# Changes to a minibinder against a YdaS family helix-turn-helix protein

Target, a YdaS family helix-turn-helix protein from Arsenophonus (possibly one domain of it): MERQTKEKIMSRYTQAEIANYFGCKQQSVAQWLSRSIPSQRVIPLCEMLKWNITPHELRPDIYPNPTDGIPADKQNTI

Starting design, a 78-residue minibinder: SISNDDVMLIWTDMVEDVSENAKKGVTGVVKKLAKKVGSKKKAKKLVARAVKLVKADDDDFAKWDSLYDDLATAARAA

Predicted complex (target, then binder):
Amino acid sequence: MERQTKEKIMSRYTQAEIANYFGCKQQSVAQWLSRSIPSQRVIPLCEMLKWNITPHELRPDIYPNPTDGIPADKQNTI
Amino acid sequence: SISNDDVMLIWTDMVEDVSENAKKGVTGVVKKLAKKVGSKKKAKKLVARAVKLVKADDDDFAKWDSLYDDLATAARAA
Repeated sequence: MERQTKEKIMSRYTQAEIANYFGCKQQSVAQWLSRSIPSQRVIPLCEMLKWNITPHELRPDIYPNPTDGIPADKQNTI
Repeated sequence: SISNDDVMLIWTDMVEDVSENAKKGVTGVVKKLAKKVGSKKKAKKLVARAVKLVKADDDDFAKWDSLYDDLATAARAA
């Protein structure tokens, strides 16, 4: 994960808070933020962050275009 | 071939299983991981390292990240 993307996430939530949201261990979240978030967790994480992070920013290999995965009503406010 | 997403899912599952079972016994965790990495010997070594970290309540990211790299290498070689 890009350092800037990780910093945006961490500015809003701790790793423990993210882990509680997903019902998993903090060590799992630490690895996701260091390496990559699993594909099934991309959209839920964007929702948790109220779309201040895009699917493209989290997984550009899955969401290659900057607006991929963003609901249409969210795209006009970014 | 195994994707980076699949490696992260195997990692997350192993971390959660070890965290739940480190004191009770990890034979089932080893068997499950062995199916993913294609080697019971490699799975035993990886799980034993995770058990050490969990029992020590060790949150040193560098140790967890090194374990992730070795798991990823084993899973990709399977």

The target site comprises helical residues Q27, S28, A30, Q31, W32, S34, S39, Q40 and R41, and loop residues G23, C24, K25, R35, S36, I37, P38 and R59. The binder faces it with helices 1 and 4. All structures and outcomes here come from computation rather than measurement. Each variant is built on the running best and compared with it.

## D5H, E16F and F61T

Computed for D5H, E16F and F61T together: much weaker binding. In the starting design, binder D5 forms a salt bridge with target R59, E16 hydrogen-bonds to target S28 and the K25 backbone, and F61 rests against target A30, Q31 and S34. The variant cannot be placed reliably on the target, and no single change can be blamed.

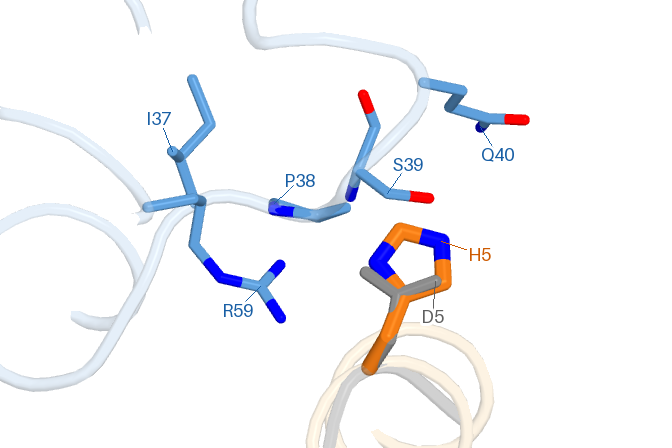
D5H overlaid on the earlier pose, with the old side chain gray, the new one orange and target I37, P38, S39, Q40 and R59 blue. Dashes in these pictures mark polar contacts in a single prediction; the description keeps to bonds found in a majority of the models.

## M8L

The predicted binding outlook for M8L is strongly negative. M8, on binder helix 1, lies among target Q31, W32, R35 and P38, and with leucine no dependable arrangement emerges. Both residues are hydrophobic, so shape probably matters: methionine's flexible, unbranched chain may fit where a forked one cannot.

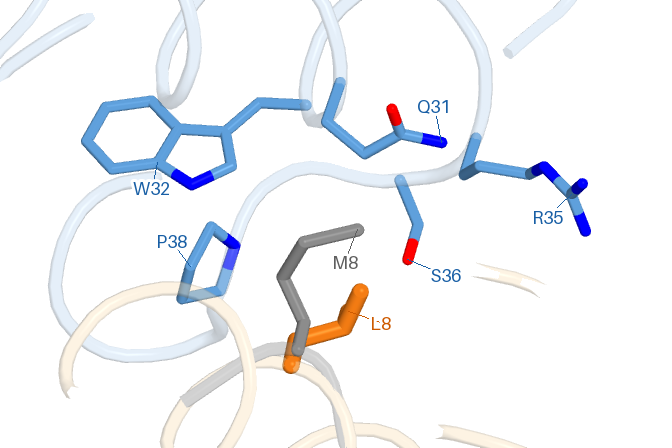
M8L overlaid on the earlier pose, with target Q31, W32, R35 and P38.

## V15I, V26T and A72E

Consider V15I, V26T and A72E. Relative to the running best, predicted affinity is raised. On helix 1, V15 only grazes target Q27 and S28, whereas the longer I15 reaches target K25. On helix 4, A72 has no stable partner, while E72 forms a salt bridge with target R35. Position 26, on helix 2, makes no lasting target contact either way.

Either new contact could explain the gain, but neither is isolated. All three changes are carried forward.

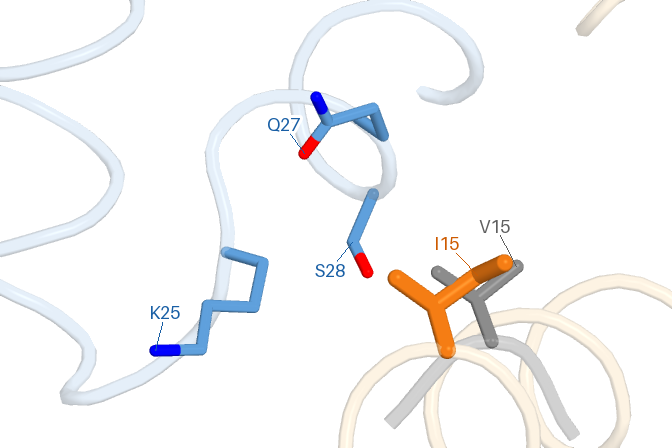
V15I beside target K25, Q27 and S28.

## E16V

In the modelled complex, E16V is a strongly affinity-reducing change. E16, on helix 1, touches target C24 and hydrogen-bonds to the K25 backbone. The valine variant has no trustworthy placement. Valine may be too short to reach this loop, and its branching near the backbone may suit this stretch of helix poorly.

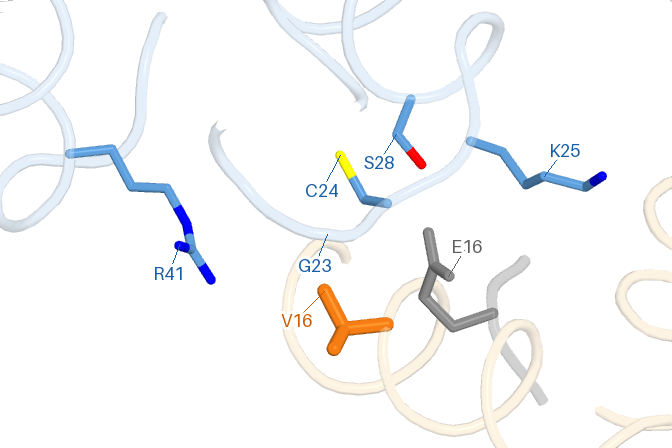
E16V with target G23, C24, K25, S28 and R41.

## I15A, F61R and Y68F

Benchmarked against the running best, the variant with I15A, F61R and Y68F ranks far lower for predicted binding. It shortens the side chain touching target K25, puts a charge where a ring meets target A30, and removes the hydroxyl from the tyrosine against target Q31 and R35. Its binding geometry is uncertain, and the effects cannot be separated.

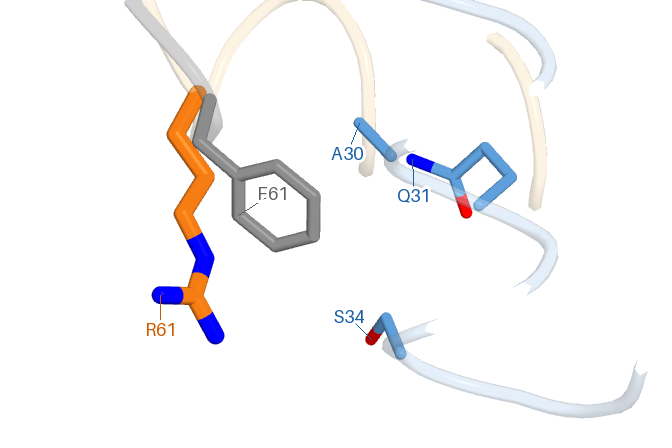
F61R overlaid on the earlier pose, with target A30, Q31 and S34.

## S19E

The S19E change is predicted to hurt binding. S19, on helix 1, sits against target K25, while E19 only brushes C24 and K25. Glutamate could in principle pair with the lysine, but no salt bridge appears. The small serine seems to fit this edge of the site better.

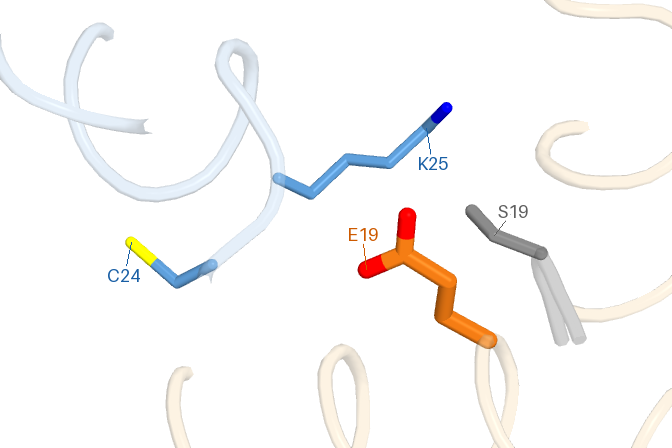
S19E beside target C24 and K25.

## D5H, E16R and E72Q

Computed for D5H, E16R and E72Q: much weaker binding, with no well-defined complex. The changes remove the acids that pair with target R59 and R35 and put an arginine near target K25. Poorer charge matching with this basic surface is a plausible cause, though each change's share is unknown.

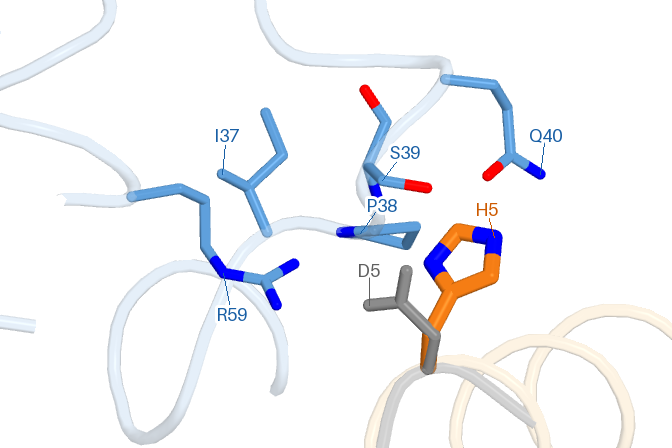
D5H superimposed on the earlier pose, near target P38, S39 and R59.

## W11T, D65T and Y68Q

For W11T, D65T and Y68Q, the computed binding outlook is strongly negative. In the running best, W11 on helix 1 and Y68 on helix 4 lie against target Q31, while Y68 also touches target R35 and D65 pairs with its charge. The variant finds no reliable position. Lost aromatic surface and lost charge may both contribute.

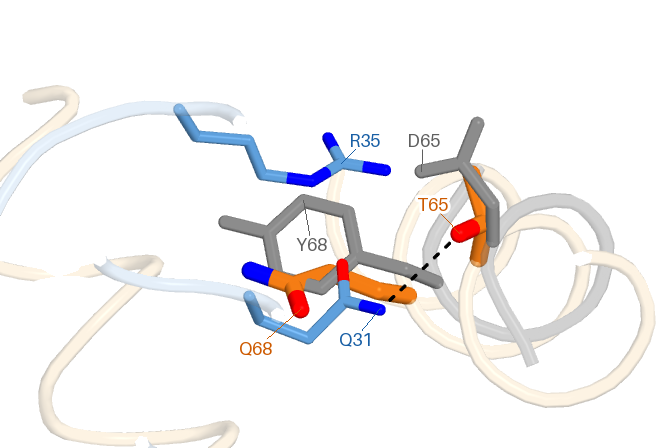
Y68Q and D65T with target Q31 and R35.

## F61Y

Consider F61Y. Relative to the running best, expected affinity is sharply lowered. F61, on helix 4, contacts target A30, Q31 and S34, but Y61 keeps only A30. Elsewhere, binder T12 gains contact with target W32, and E72 loses its salt bridge to target R35. Tyrosine adds just a hydroxyl, which suggests a close fit with little tolerance for extra length or polarity.

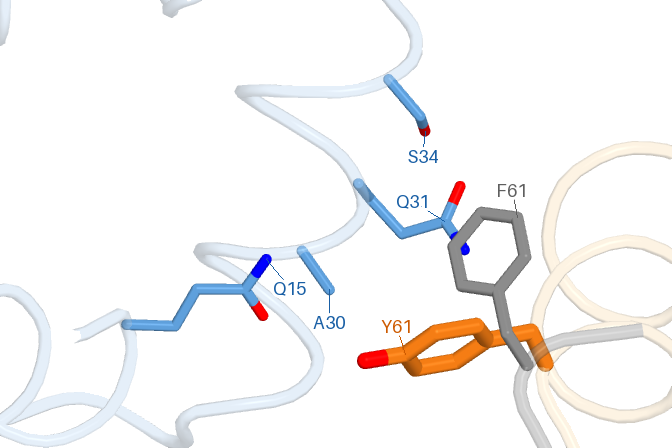
F61Y with target Q15, A30, Q31 and S34.

## E16W

In the modelled complex, E16W is roughly affinity-neutral. The hydrogen bond to the target K25 backbone disappears, and the indole spreads over target G23, C24 and K25. Broader packing may offset the lost bond, which the small valine presumably cannot do. An acid thus seems dispensable here, although the running best keeps E16.

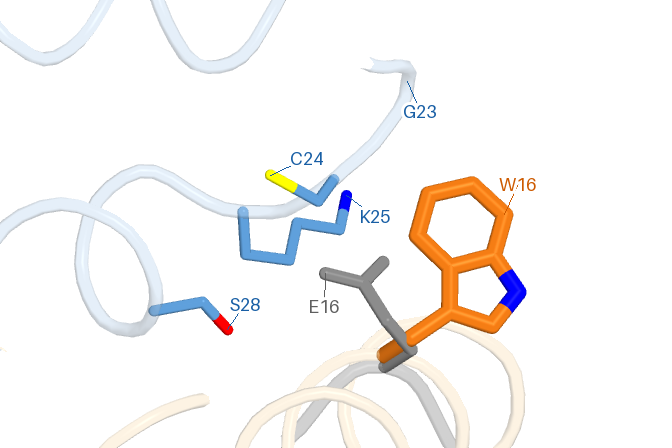
E16W with target G23, C24, K25 and S28.

## D5N

Benchmarked against the running best, D5N ranks far lower for predicted binding. D5, early in helix 1, touches target P38, hydrogen-bonds to the S39 backbone and side chain, and pairs with R59. Asparagine has nearly the same shape but no charge, and the variant cannot be positioned with confidence. The charged carboxylate is probably what this spot needs.

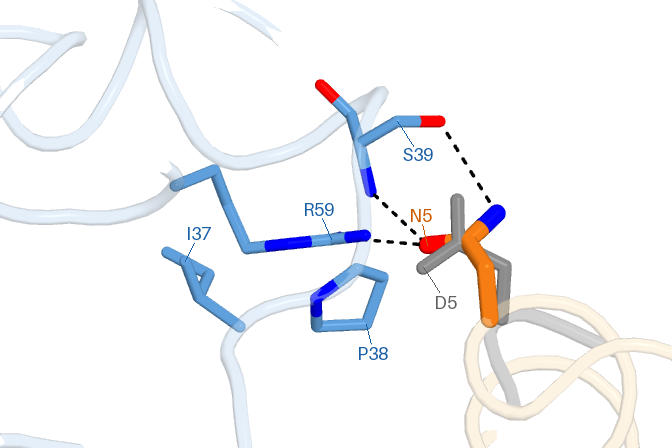
D5N with target I37, P38, S39 and R59.

## F61I

The F61I change is predicted to hurt binding severely, leaving no clear binding arrangement. Isoleucine is nonpolar, but it is shorter than phenylalanine and lacks its flat face. Hydrophobicity alone appears insufficient against target A30, Q31 and S34.

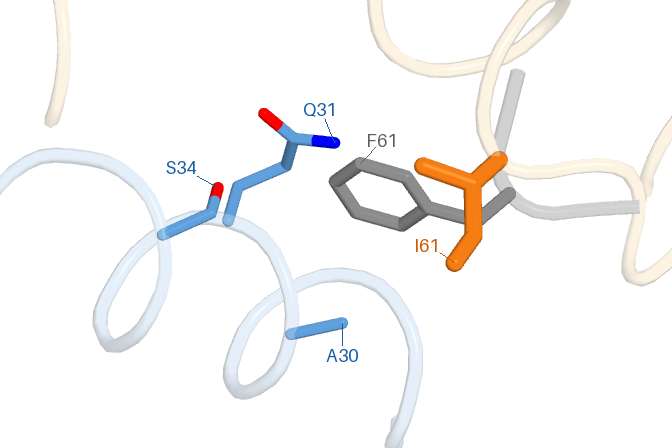
F61I with target A30, Q31 and S34.

## L9I

Computed for L9I: tighter binding. On helix 1, L9 only skims target P38 and Q40, whereas I9 settles against Q40, and binder T12 gains packing with target W32. The two side chains are isomers, so moving the branch point probably improves the local fit. I9 joins the running best.

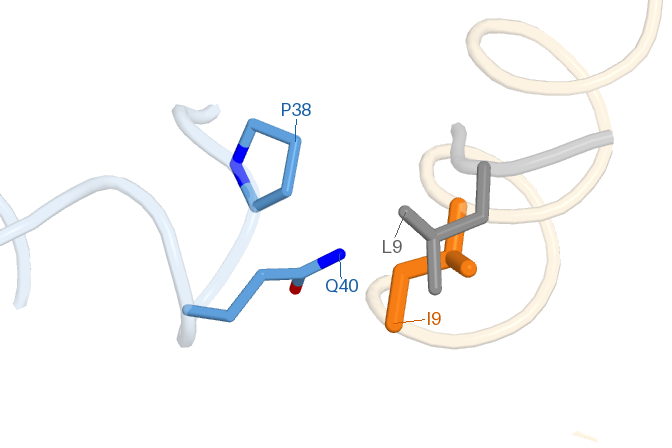
L9I beside target P38 and Q40.

## F61Q

The modelled binding outlook for F61Q is strongly negative. The ring's packing against the target helix gives way to a faint touch on target Q31. A flexible polar amide seems a poor substitute for a rigid nonpolar ring. Together with the tyrosine and isoleucine results, this suggests that both shape and polarity matter here.

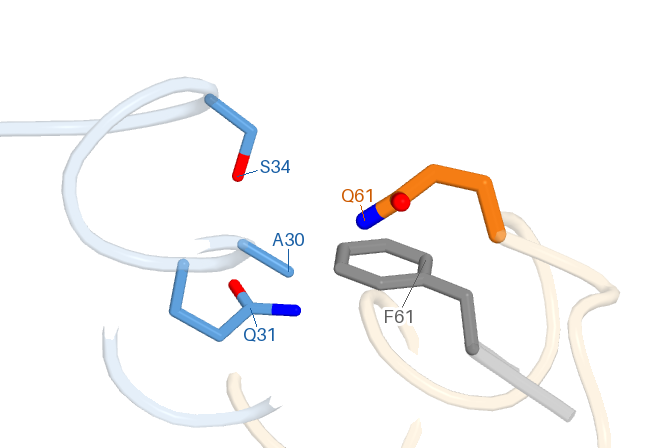
F61Q with target A30, Q31 and S34.

## D5W, I15F and W64L

Consider D5W, I15F and W64L. Predicted affinity falls far below that of the running best. W5 lies against target S36 and R59, without aspartate's salt bridge or its hydrogen bonds to S39. F15 touches target K25 and Q27, and L64, on helix 4, retains the Q27 contact.

Binder W11 and L53 gain hydrogen bonds with target Q27, and T12 meets target S28, but I9 leaves target Q40 and F61 leaves target A30 and Q31. The new contacts apparently do not offset the losses. Harm from losing D5 would agree with D5N, but is not isolated here.

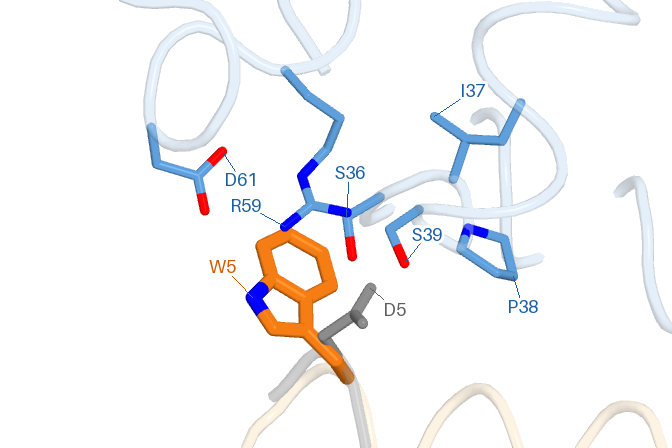
D5W with target S36, I37, P38, S39 and R59.

## T12E

In the modelled complex, T12E is a strongly affinity-enhancing change. On helix 1, E12 preserves threonine's hydrogen bond and packing with target W32 and adds a salt bridge to target R41. Its length and charge probably let it engage the arginine without giving up the tryptophan.

Binder D5 shifts its packing from target S39 to P38, and W11 gains a hydrogen bond to the target Q27 backbone. I9 loses contact with target Q40, as does E16 with target C24. E12 is kept.

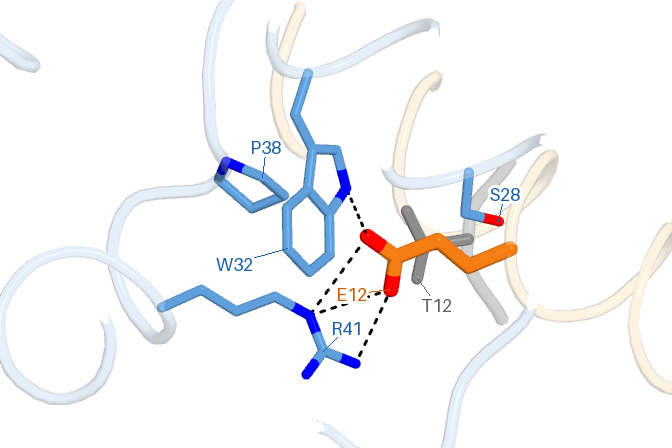
T12E with target S28, W32, P38 and R41.

## The final design

The overall best carries L9I, T12E, V15I, V26T and A72E. It ranks far above the starting design for predicted binding, and its interface is modelled with confidence.

Final sequence: SISNDDVMIIWEDMIEDVSENAKKGTTGVVKKLAKKVGSKKKAKKLVARAVKLVKADDDDFAKWDSLYDDLETAARAA

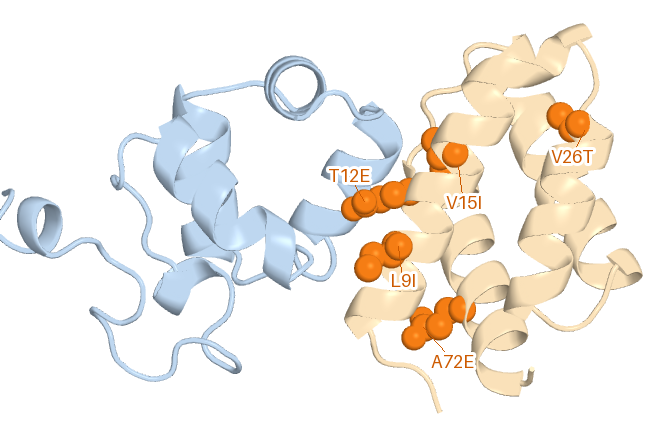
The final complex, with the target pale blue, the binder pale orange and side chains that differ from the start as orange spheres.

## What this target wants from a binder

The predictions favor acids placed to meet the target's arginines: binder D5 at R59 and S39, and binder E12 at R41 and W32. Single changes support both. Binder D65, D69 and E72 also pair with target R35, though none is tested alone.

They also favor closely fitting nonpolar side chains: methionine at binder position 8, against target W32 and P38, and phenylalanine at 61, against target A30 and S34. Isoleucine is preferred to leucine at 9, although its Q40 contact does not persist. Binder W11, I15, W64 and Y68 supply further packing, but are changed only in combinations.

The predictions argue against neutralizing D5, putting leucine at 8, or replacing F61 with tyrosine, isoleucine or glutamine. Near target K25, fit seems to count for more than charge: position 16 accepts glutamate or tryptophan but not valine, and position 19 does better with serine than with glutamate.